A protein surface that mixes acidic side chains with aromatic and aliphatic ones poses a double problem: a binder must cover the nonpolar groups without stranding the neighbouring charges away from water or a partner. The largely helical site examined here, on a bacteriophage CI repressor N-terminal domain-containing protein from Micrococcales, was of this kind. The binder was a 126-residue nanobody.

Target sequence: MTNGITPSVEEKIFSRQDLAERYGVPVQTISIWKQKGYGPRSFRAGKYTRYRLSDILAWEESQVDASE

Starting nanobody: QVQLQESGGGLVQAGGSLRLSCAASGRTRPFLYMGWYRQAPGKEREFVATIIRTGKTKYADSVKGRFTISRDNAKNTVYLQMNSLKPEDTAVYYCAAGTDPLGLEKVHREEAYDYWGQGTQVTVSS

The predicted pose of the binder on its target:
Amino acid sequence: MTNGITPSVEEKIFSRQDLAERYGVPVQTISIWKQKGYGPRSFRAGKYTRYRLSDILAWEESQVDASE
Amino acid sequence: QVQLQESGGGLVQAGGSLRLSCAASGRTRPFLYMGWYRQAPGKEREFVATIIRTGKTKYADSVKGRFTISRDNAKNTVYLQMNSLKPEDTAVYYCAAGTDPLGLEKVHREEAYDYWGQGTQVTVSS
């Protein structure tokens, strides 16, 4: 059973490479972050790790200090 | 090369308003976070406000309720609407931006930002 979102939903799906480009870091850094439990929530599409834009954005917001 | 350019500074009477803009050039991808700092004569540069790509904001306590930060990701531009200005708001205002998510938990610290503008003067007279 696949967790693919295309073609019926317009949510953008990111590869590890796409995420690395978003943050300006090497792809290996994304893998190390995932190993350490850092970074956006991911899911599997067959053999590949993928990221939903909504999860990327939620993670980015969660990293900002919530205290005022 | 990436450059940040502030505009909108000037002289205004206490109680007045100004809107600052900061446009980025040399980069098409939106910054992960953009913000404003200010430095009064003889003082250290201090955090004013930041906004991340999603629209979430953080403000210094001294400006909450008076200043509003916003951004236009398509134009890679950040704005600071400053209302109810006080003489103590007099400073050079600097635009700043960053891309590394490690900076997100420290957006109130200068070390989170890799790009800085040249500053624009805001002077609030009584």

All structures and binding effects described here were computed rather than observed. Residues were numbered sequentially along each chain, not by an antibody scheme.

In the starting model, the binder's CDR1 loop lay against target R22, Y23 and E60, CDR2 mainly followed the helix from L57 to V64, and CDR3 reached the aromatic residues Y23, W33, Y38 and W59. Each variant was built from, and compared with, the best design so far, called the template. Swaps always refer to the binder.

## Variant 1: T54N and L104F

Together, T54N and L104F were predicted to make the nanobody bind worse. In CDR2, T54 had touched target L57 and hydrogen-bonded to E61, while L104 in CDR3 had rested on target E60, Q63 and V64. Both replacements were larger and may have fitted poorly, but without a reliable pose neither could be singled out.

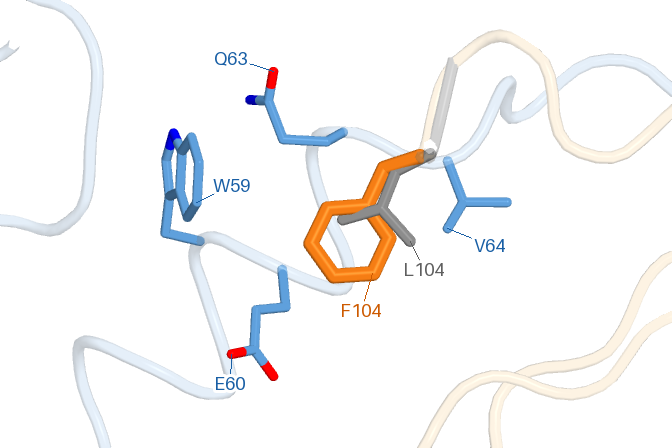
L104F laid onto the earlier design's pose, with the old side chain gray, the new one orange, and target W59, E60, Q63 and V64 blue. These views use one predicted model apiece and draw its polar contacts as dashes; the text goes by what most predictions agree on, which may be fewer bonds.

## Variant 2: L102E and E105R

With L102E and E105R in CDR3, the modelled grip improved. Position 102 stayed against target Y38, and R105 settled onto target Q63, which the glutamate had only grazed. Binder R29 gained a hydrogen bond to the target E21 backbone, while binder R53 lost its salt bridge to E60. Arginine plausibly suited the acidic helix better than glutamate, although neither swap was tested alone. Both were carried forward.

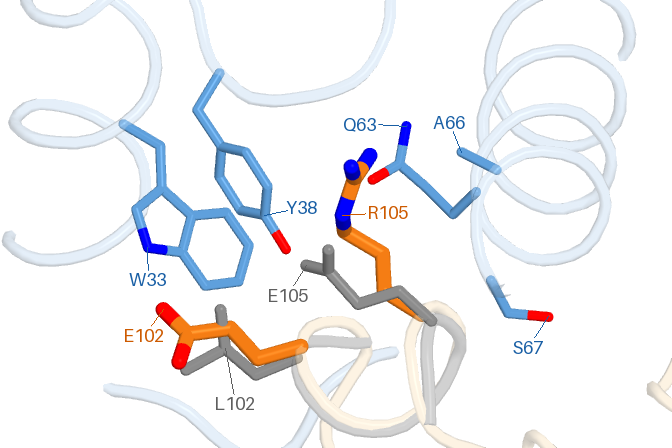
L102E and E105R beside target W33, Y38, Q63, A66 and S67.

## Variant 3: Y33L and K56S

Compared with the template, the binder carrying Y33L and K56S showed a large loss of predicted affinity. Binder Y33, in CDR1, had made no lasting target contact, whereas K56, in CDR2, had lain across target E61 and V64 and formed a salt bridge with D65. The variant could not be placed with confidence. Serine lacks lysine's reach and charge, but a structural role for Y33 remained possible.

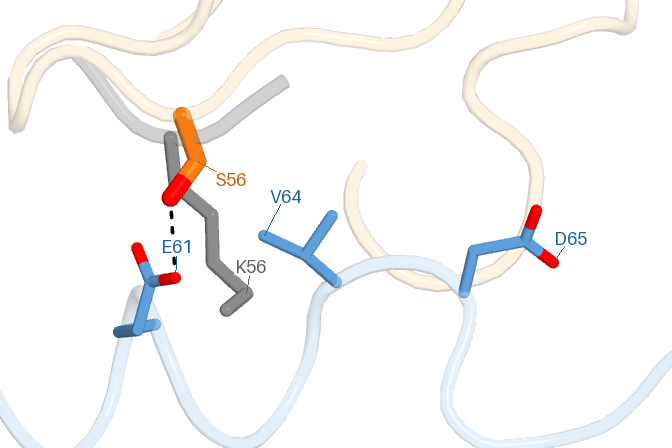
K56S with target E61, V64 and D65.

## Variant 4: P101W

Predicted binding fell sharply with P101W. This CDR3 proline had nestled against target Y23, W33 and W59, and no dependable pose emerged without it. Proline's compact ring sits well on aromatic faces and restrains the backbone, so tryptophan may have both crowded the site and loosened the loop.

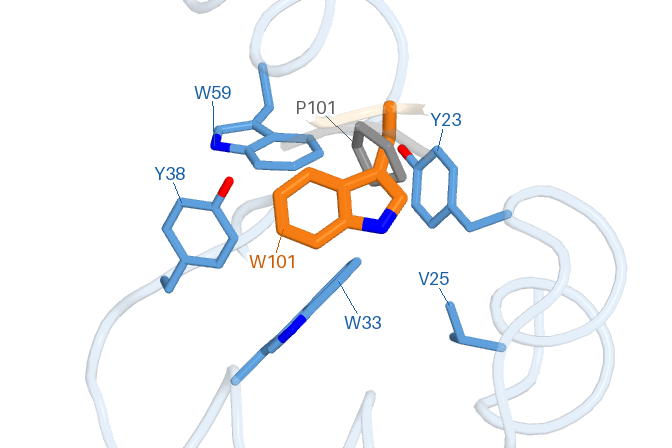
P101W among target Y23, V25, W33, Y38 and W59.

## Variant 5: L104G

L104G gave a predicted loss of affinity. Leucine's packing against target E60, Q63 and V64 gave way to a backbone-to-backbone hydrogen bond with D65, and the pose shifted. Binder L32, I52 and T54 lost contact with target Y23, E61 and L57, respectively. New interactions, including a restored salt bridge from binder R53 to target E60, apparently did not make up for the lost packing.

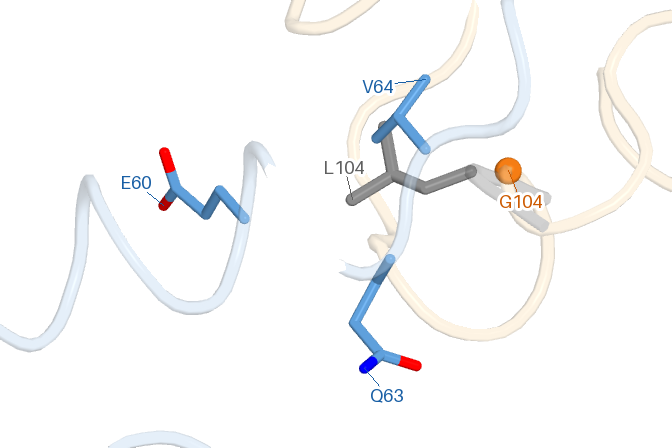
L104G with target E60, Q63 and V64.

## Variant 6: P101L and R105N

P101L with R105N was computed to make binding far worse, and left no trustworthy model of the complex. The swaps removed both the proline facing the target's aromatic cluster and the arginine lying on target Q63. Leucine kept position 101 nonpolar, which suggested that shape mattered there, though R105N may have shared in the loss.

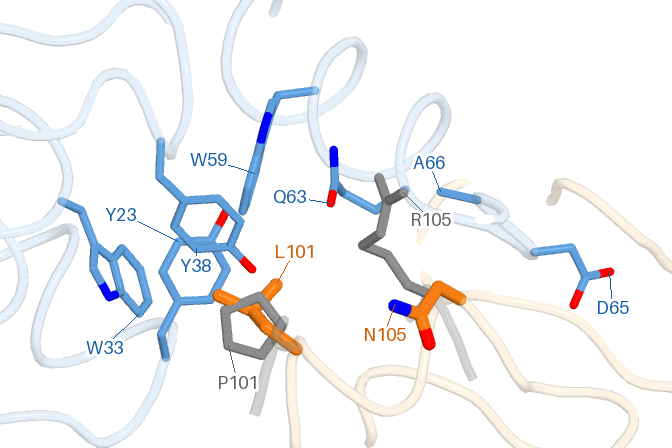
P101L and R105N near target Y23, W33, W59 and Q63.

## Variant 7: K56R and K58H

With K56R and K58H, the expected grip was much weaker, and the pose was uncertain. Both CDR2 lysines had lain on target V64, with K56 pairing with target D65, and K58 reaching target S67 and E68. Arginine retains the charge in a different shape, while histidine is shorter and mostly neutral. Either could have upset these pairings.

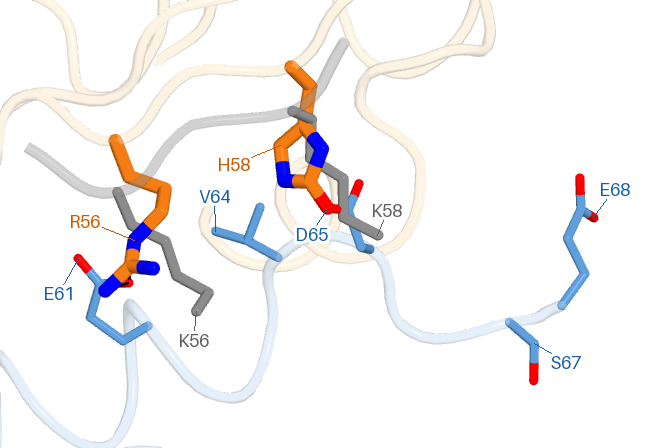
K56R and K58H alongside target E61, V64, D65, S67 and E68.

## Variant 8: K56G

Relative to the template, K56G showed a large loss of computed affinity. Glycine held no steady contact, giving up both the packing on target E61 and V64 and the salt bridge to D65. A new hydrogen bond from binder R105 to target Q63 did not compensate. This single swap pointed to the lysine's importance, although glycine's flexibility may have added to the cost.

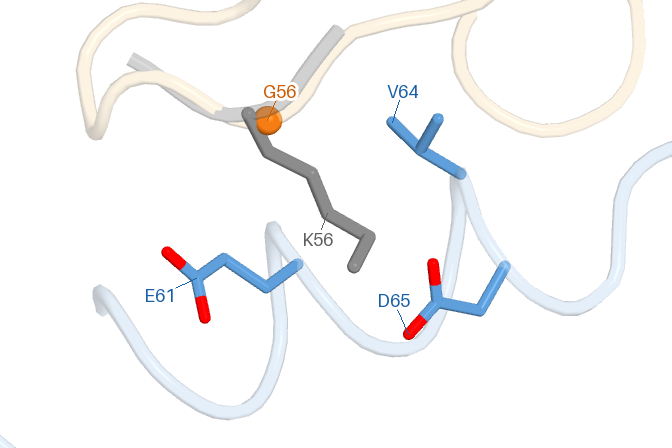
K56G opposite target E61, V64 and D65.

## Variant 9: V107I

Modelled binding went down with V107I. The CDR3 valine had only brushed target S67, and isoleucine made similarly faint contact with target V64. Binder K58 lost its hydrogen bond to S67, but such small changes did not clearly explain the result.

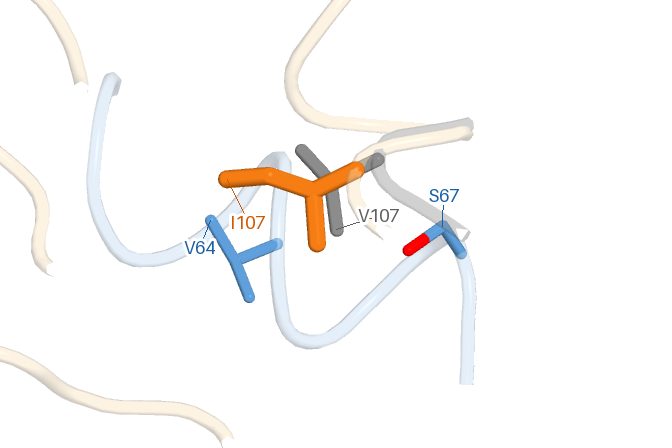
V107I near target V64 and S67.

## Variant 10: R29F and P101Y

R29F with P101Y gave a large predicted loss, and no credible pose. Phenylalanine could not reproduce the hydrogen bond from R29, in CDR1, to the target E21 backbone. Tyrosine brought a bulky ring to where proline had met target Y23, W33 and W59. The result resembled that of P101W, but the two swaps' effects could not be separated.

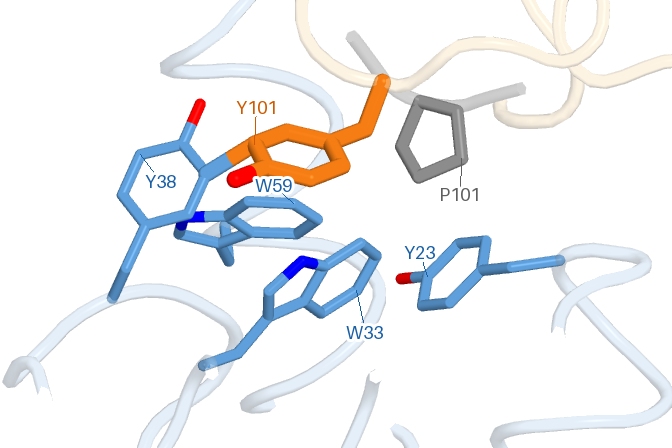
P101Y among target Y23, W33, Y38 and W59.

## Variant 11: K56H and L104N

K56H and L104N were predicted to make the nanobody bind far worse, and its placement was unresolved. Histidine was unlikely to sustain lysine's salt bridge to target D65, and asparagine put a polar amide where leucine had covered target E60, Q63 and V64. Neighbouring holds on the same helix may thus have weakened together.

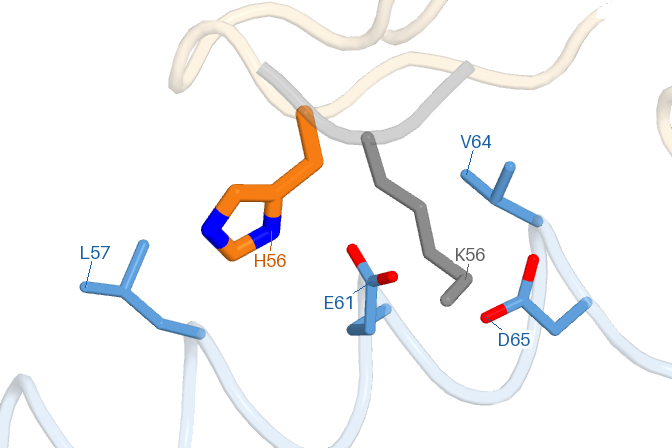
K56H with target L57, E61, V64 and D65.

## Variant 12: K56T

With K56T, the computed grip weakened. Threonine hydrogen-bonded to target E61 but lacked lysine's contacts with V64 and D65. Binder T54 also lost its packing on E61, and binder K58 its hydrogen bond to S67. The new polar contact may explain why threonine cost less than glycine.

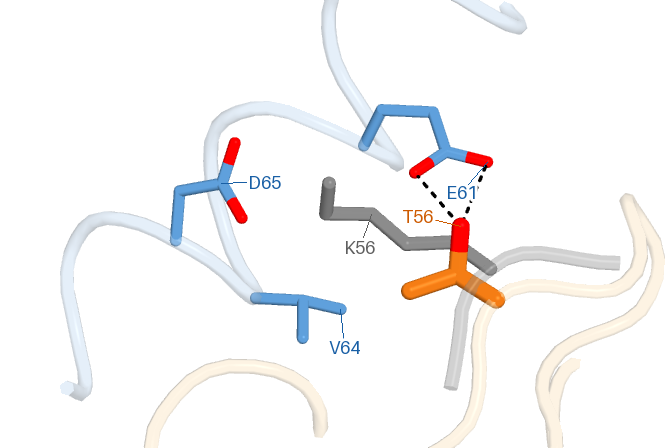
K56T beside target E61, V64 and D65.

## Variant 13: K58M

Against the template, the binder carrying K58M showed lower predicted affinity. Methionine preserved the contact with target V64 but lost the hydrogen bond to S67 and both the packing and salt bridge with E68. Since methionine roughly mimics lysine's nonpolar stem, the charged tip appeared to contribute.

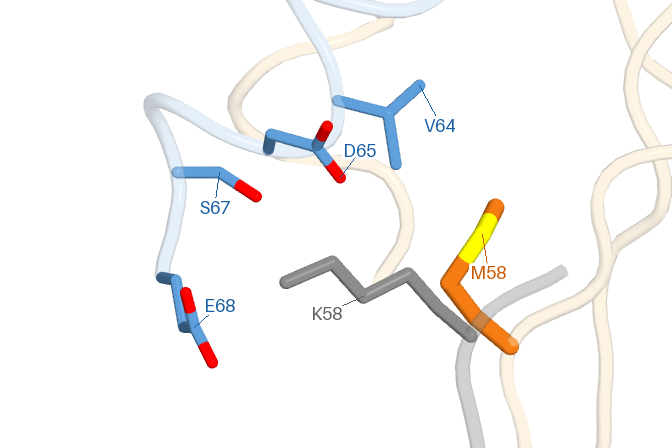
K58M with target V64, D65, S67 and E68.

## Variant 14: V107S

Expected binding declined with V107S. Valine's marginal contact with target S67 disappeared, while binder R53 regained its salt bridge to target E60. These contacts offered little explanation. As isoleucine had also fared worse, valine may have helped to shape CDR3.

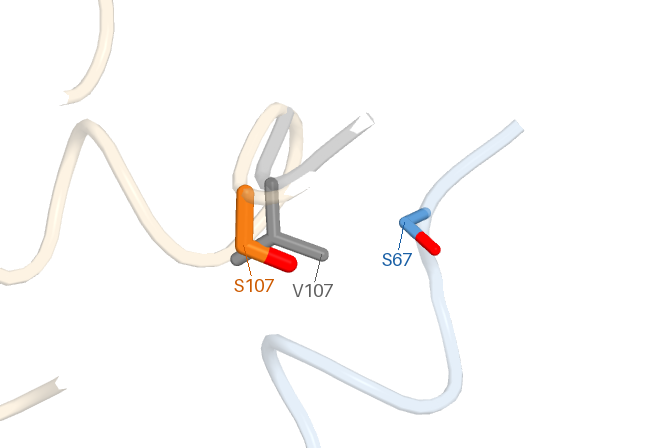
V107S near target S67.

## Variant 15: R53L

R53L gave a predicted gain in affinity. The CDR2 arginine had pressed against target R22, bringing like charges together, whereas leucine scarcely reached it. Binder R29 gained a salt bridge with target E21, although binder K58 lost its hydrogen bond to S67. Relief of repulsion seemed a likelier cause than new hydrophobic packing. This variant became the template.

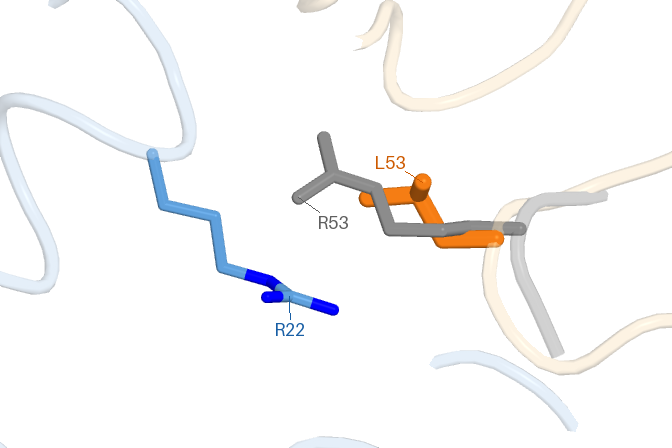
R53L next to target R22.

## Variant 16: K56N

K56N made the nanobody bind worse in the model. Asparagine touched and hydrogen-bonded to target E61 but fell short of V64 and D65, and binder I52 lost contact with E61. As with threonine, a local hydrogen bond seemed an incomplete substitute for a long, charged side chain.

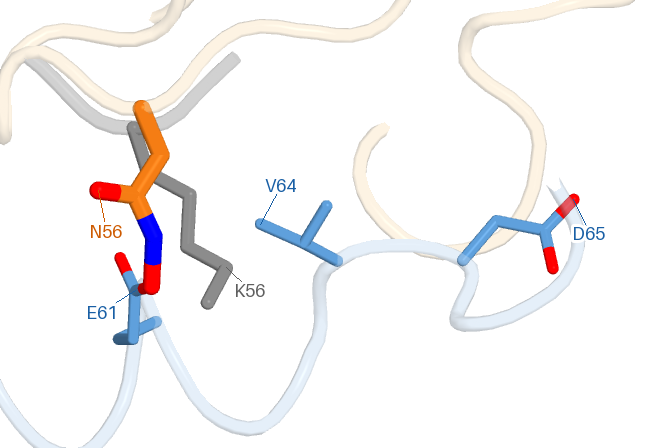
K56N facing target E61, V64 and D65.

## Variant 17: T54S

With T54S, the binder was predicted to grip better. Serine kept threonine's packing on target L57 and E61 and its hydrogen bond to E61, while binder T99 lost a hydrogen bond to the target Y23 backbone. The contacts did not account for the gain, though shedding a methyl group may have eased a close fit. The swap was kept.

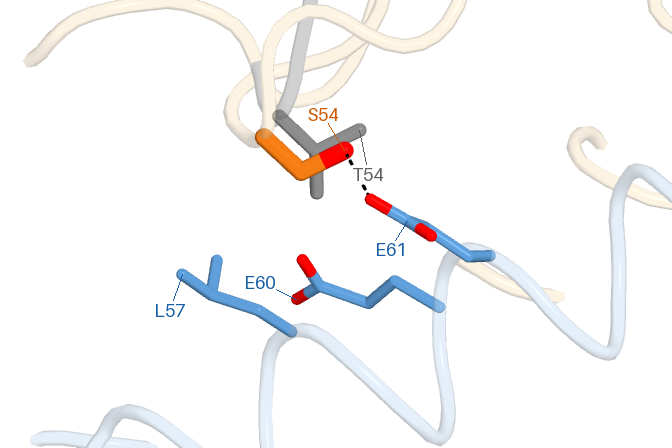
T54S with target L57, E60 and E61.

## Variant 18: S54N

Compared with the new template, S54N showed a large loss of modelled affinity. Asparagine still hydrogen-bonded to target E61 but no longer packed against it or L57, and binder I52 lost contact with target E60 and E61. Binder R27 and T99 gained hydrogen bonds to the backbone of target R22 and Y23, respectively. The larger amide probably disturbed the seating of CDR2 on the helix.

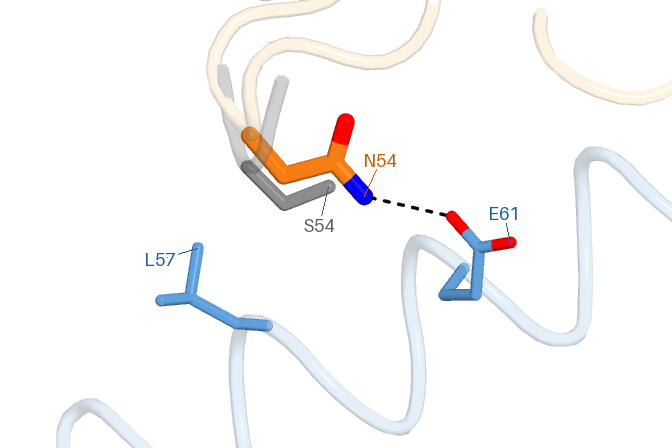
S54N beside target L57 and E61.

## The best design and the preferences of the site

Variant 17 was the best overall. It carried R53L, T54S, L102E and E105R, and was predicted to bind far better than the start, through a confidently modelled interface.

Final nanobody: QVQLQESGGGLVQAGGSLRLSCAASGRTRPFLYMGWYRQAPGKEREFVATIILSGKTKYADSVKGRFTISRDNAKNTVYLQMNSLKPEDTAVYYCAAGTDPEGLRKVHREEAYDYWGQGTQVTVSS

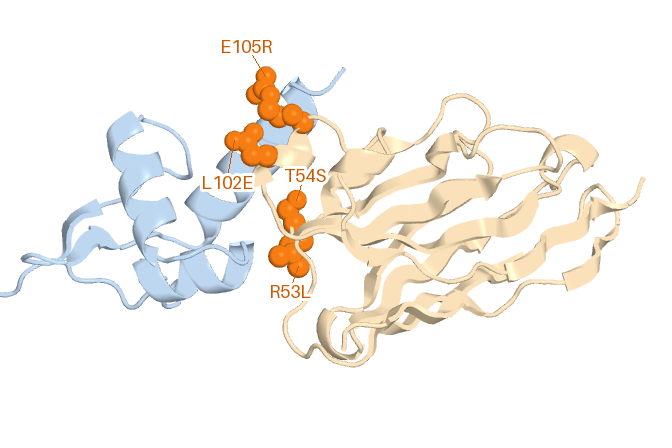
The final complex, with the target pale blue, the binder pale orange and the side chains that differ from the start as orange spheres.

The predictions favored a binder that met the target's aromatic cluster and its acidic helix together. In CDR3, this meant a compact proline at 101 against target Y23, W33 and W59, and leucine at 104 over target E60, Q63 and V64. Binder E102 and R105 were favored as a pair, and valine was preferred at 107 despite its slight contact. In CDR2, the preferred residues were a small hydroxyl side chain at 54 for target E61, lysine at 56 to span target V64 and reach D65, and lysine at 58 facing the target's C-terminal end. Binder L32 and I52 also supplied packing, and H108 and R109 met target E68, but none of these was varied.

The changes that the predictions disfavored were larger residues at 54 or 101, removal of the side chain at 104, and shortening or neutralizing either lysine. Positive charge was favored toward the acidic end of the target, but beside target R22 a neutral residue at 53 was the better choice.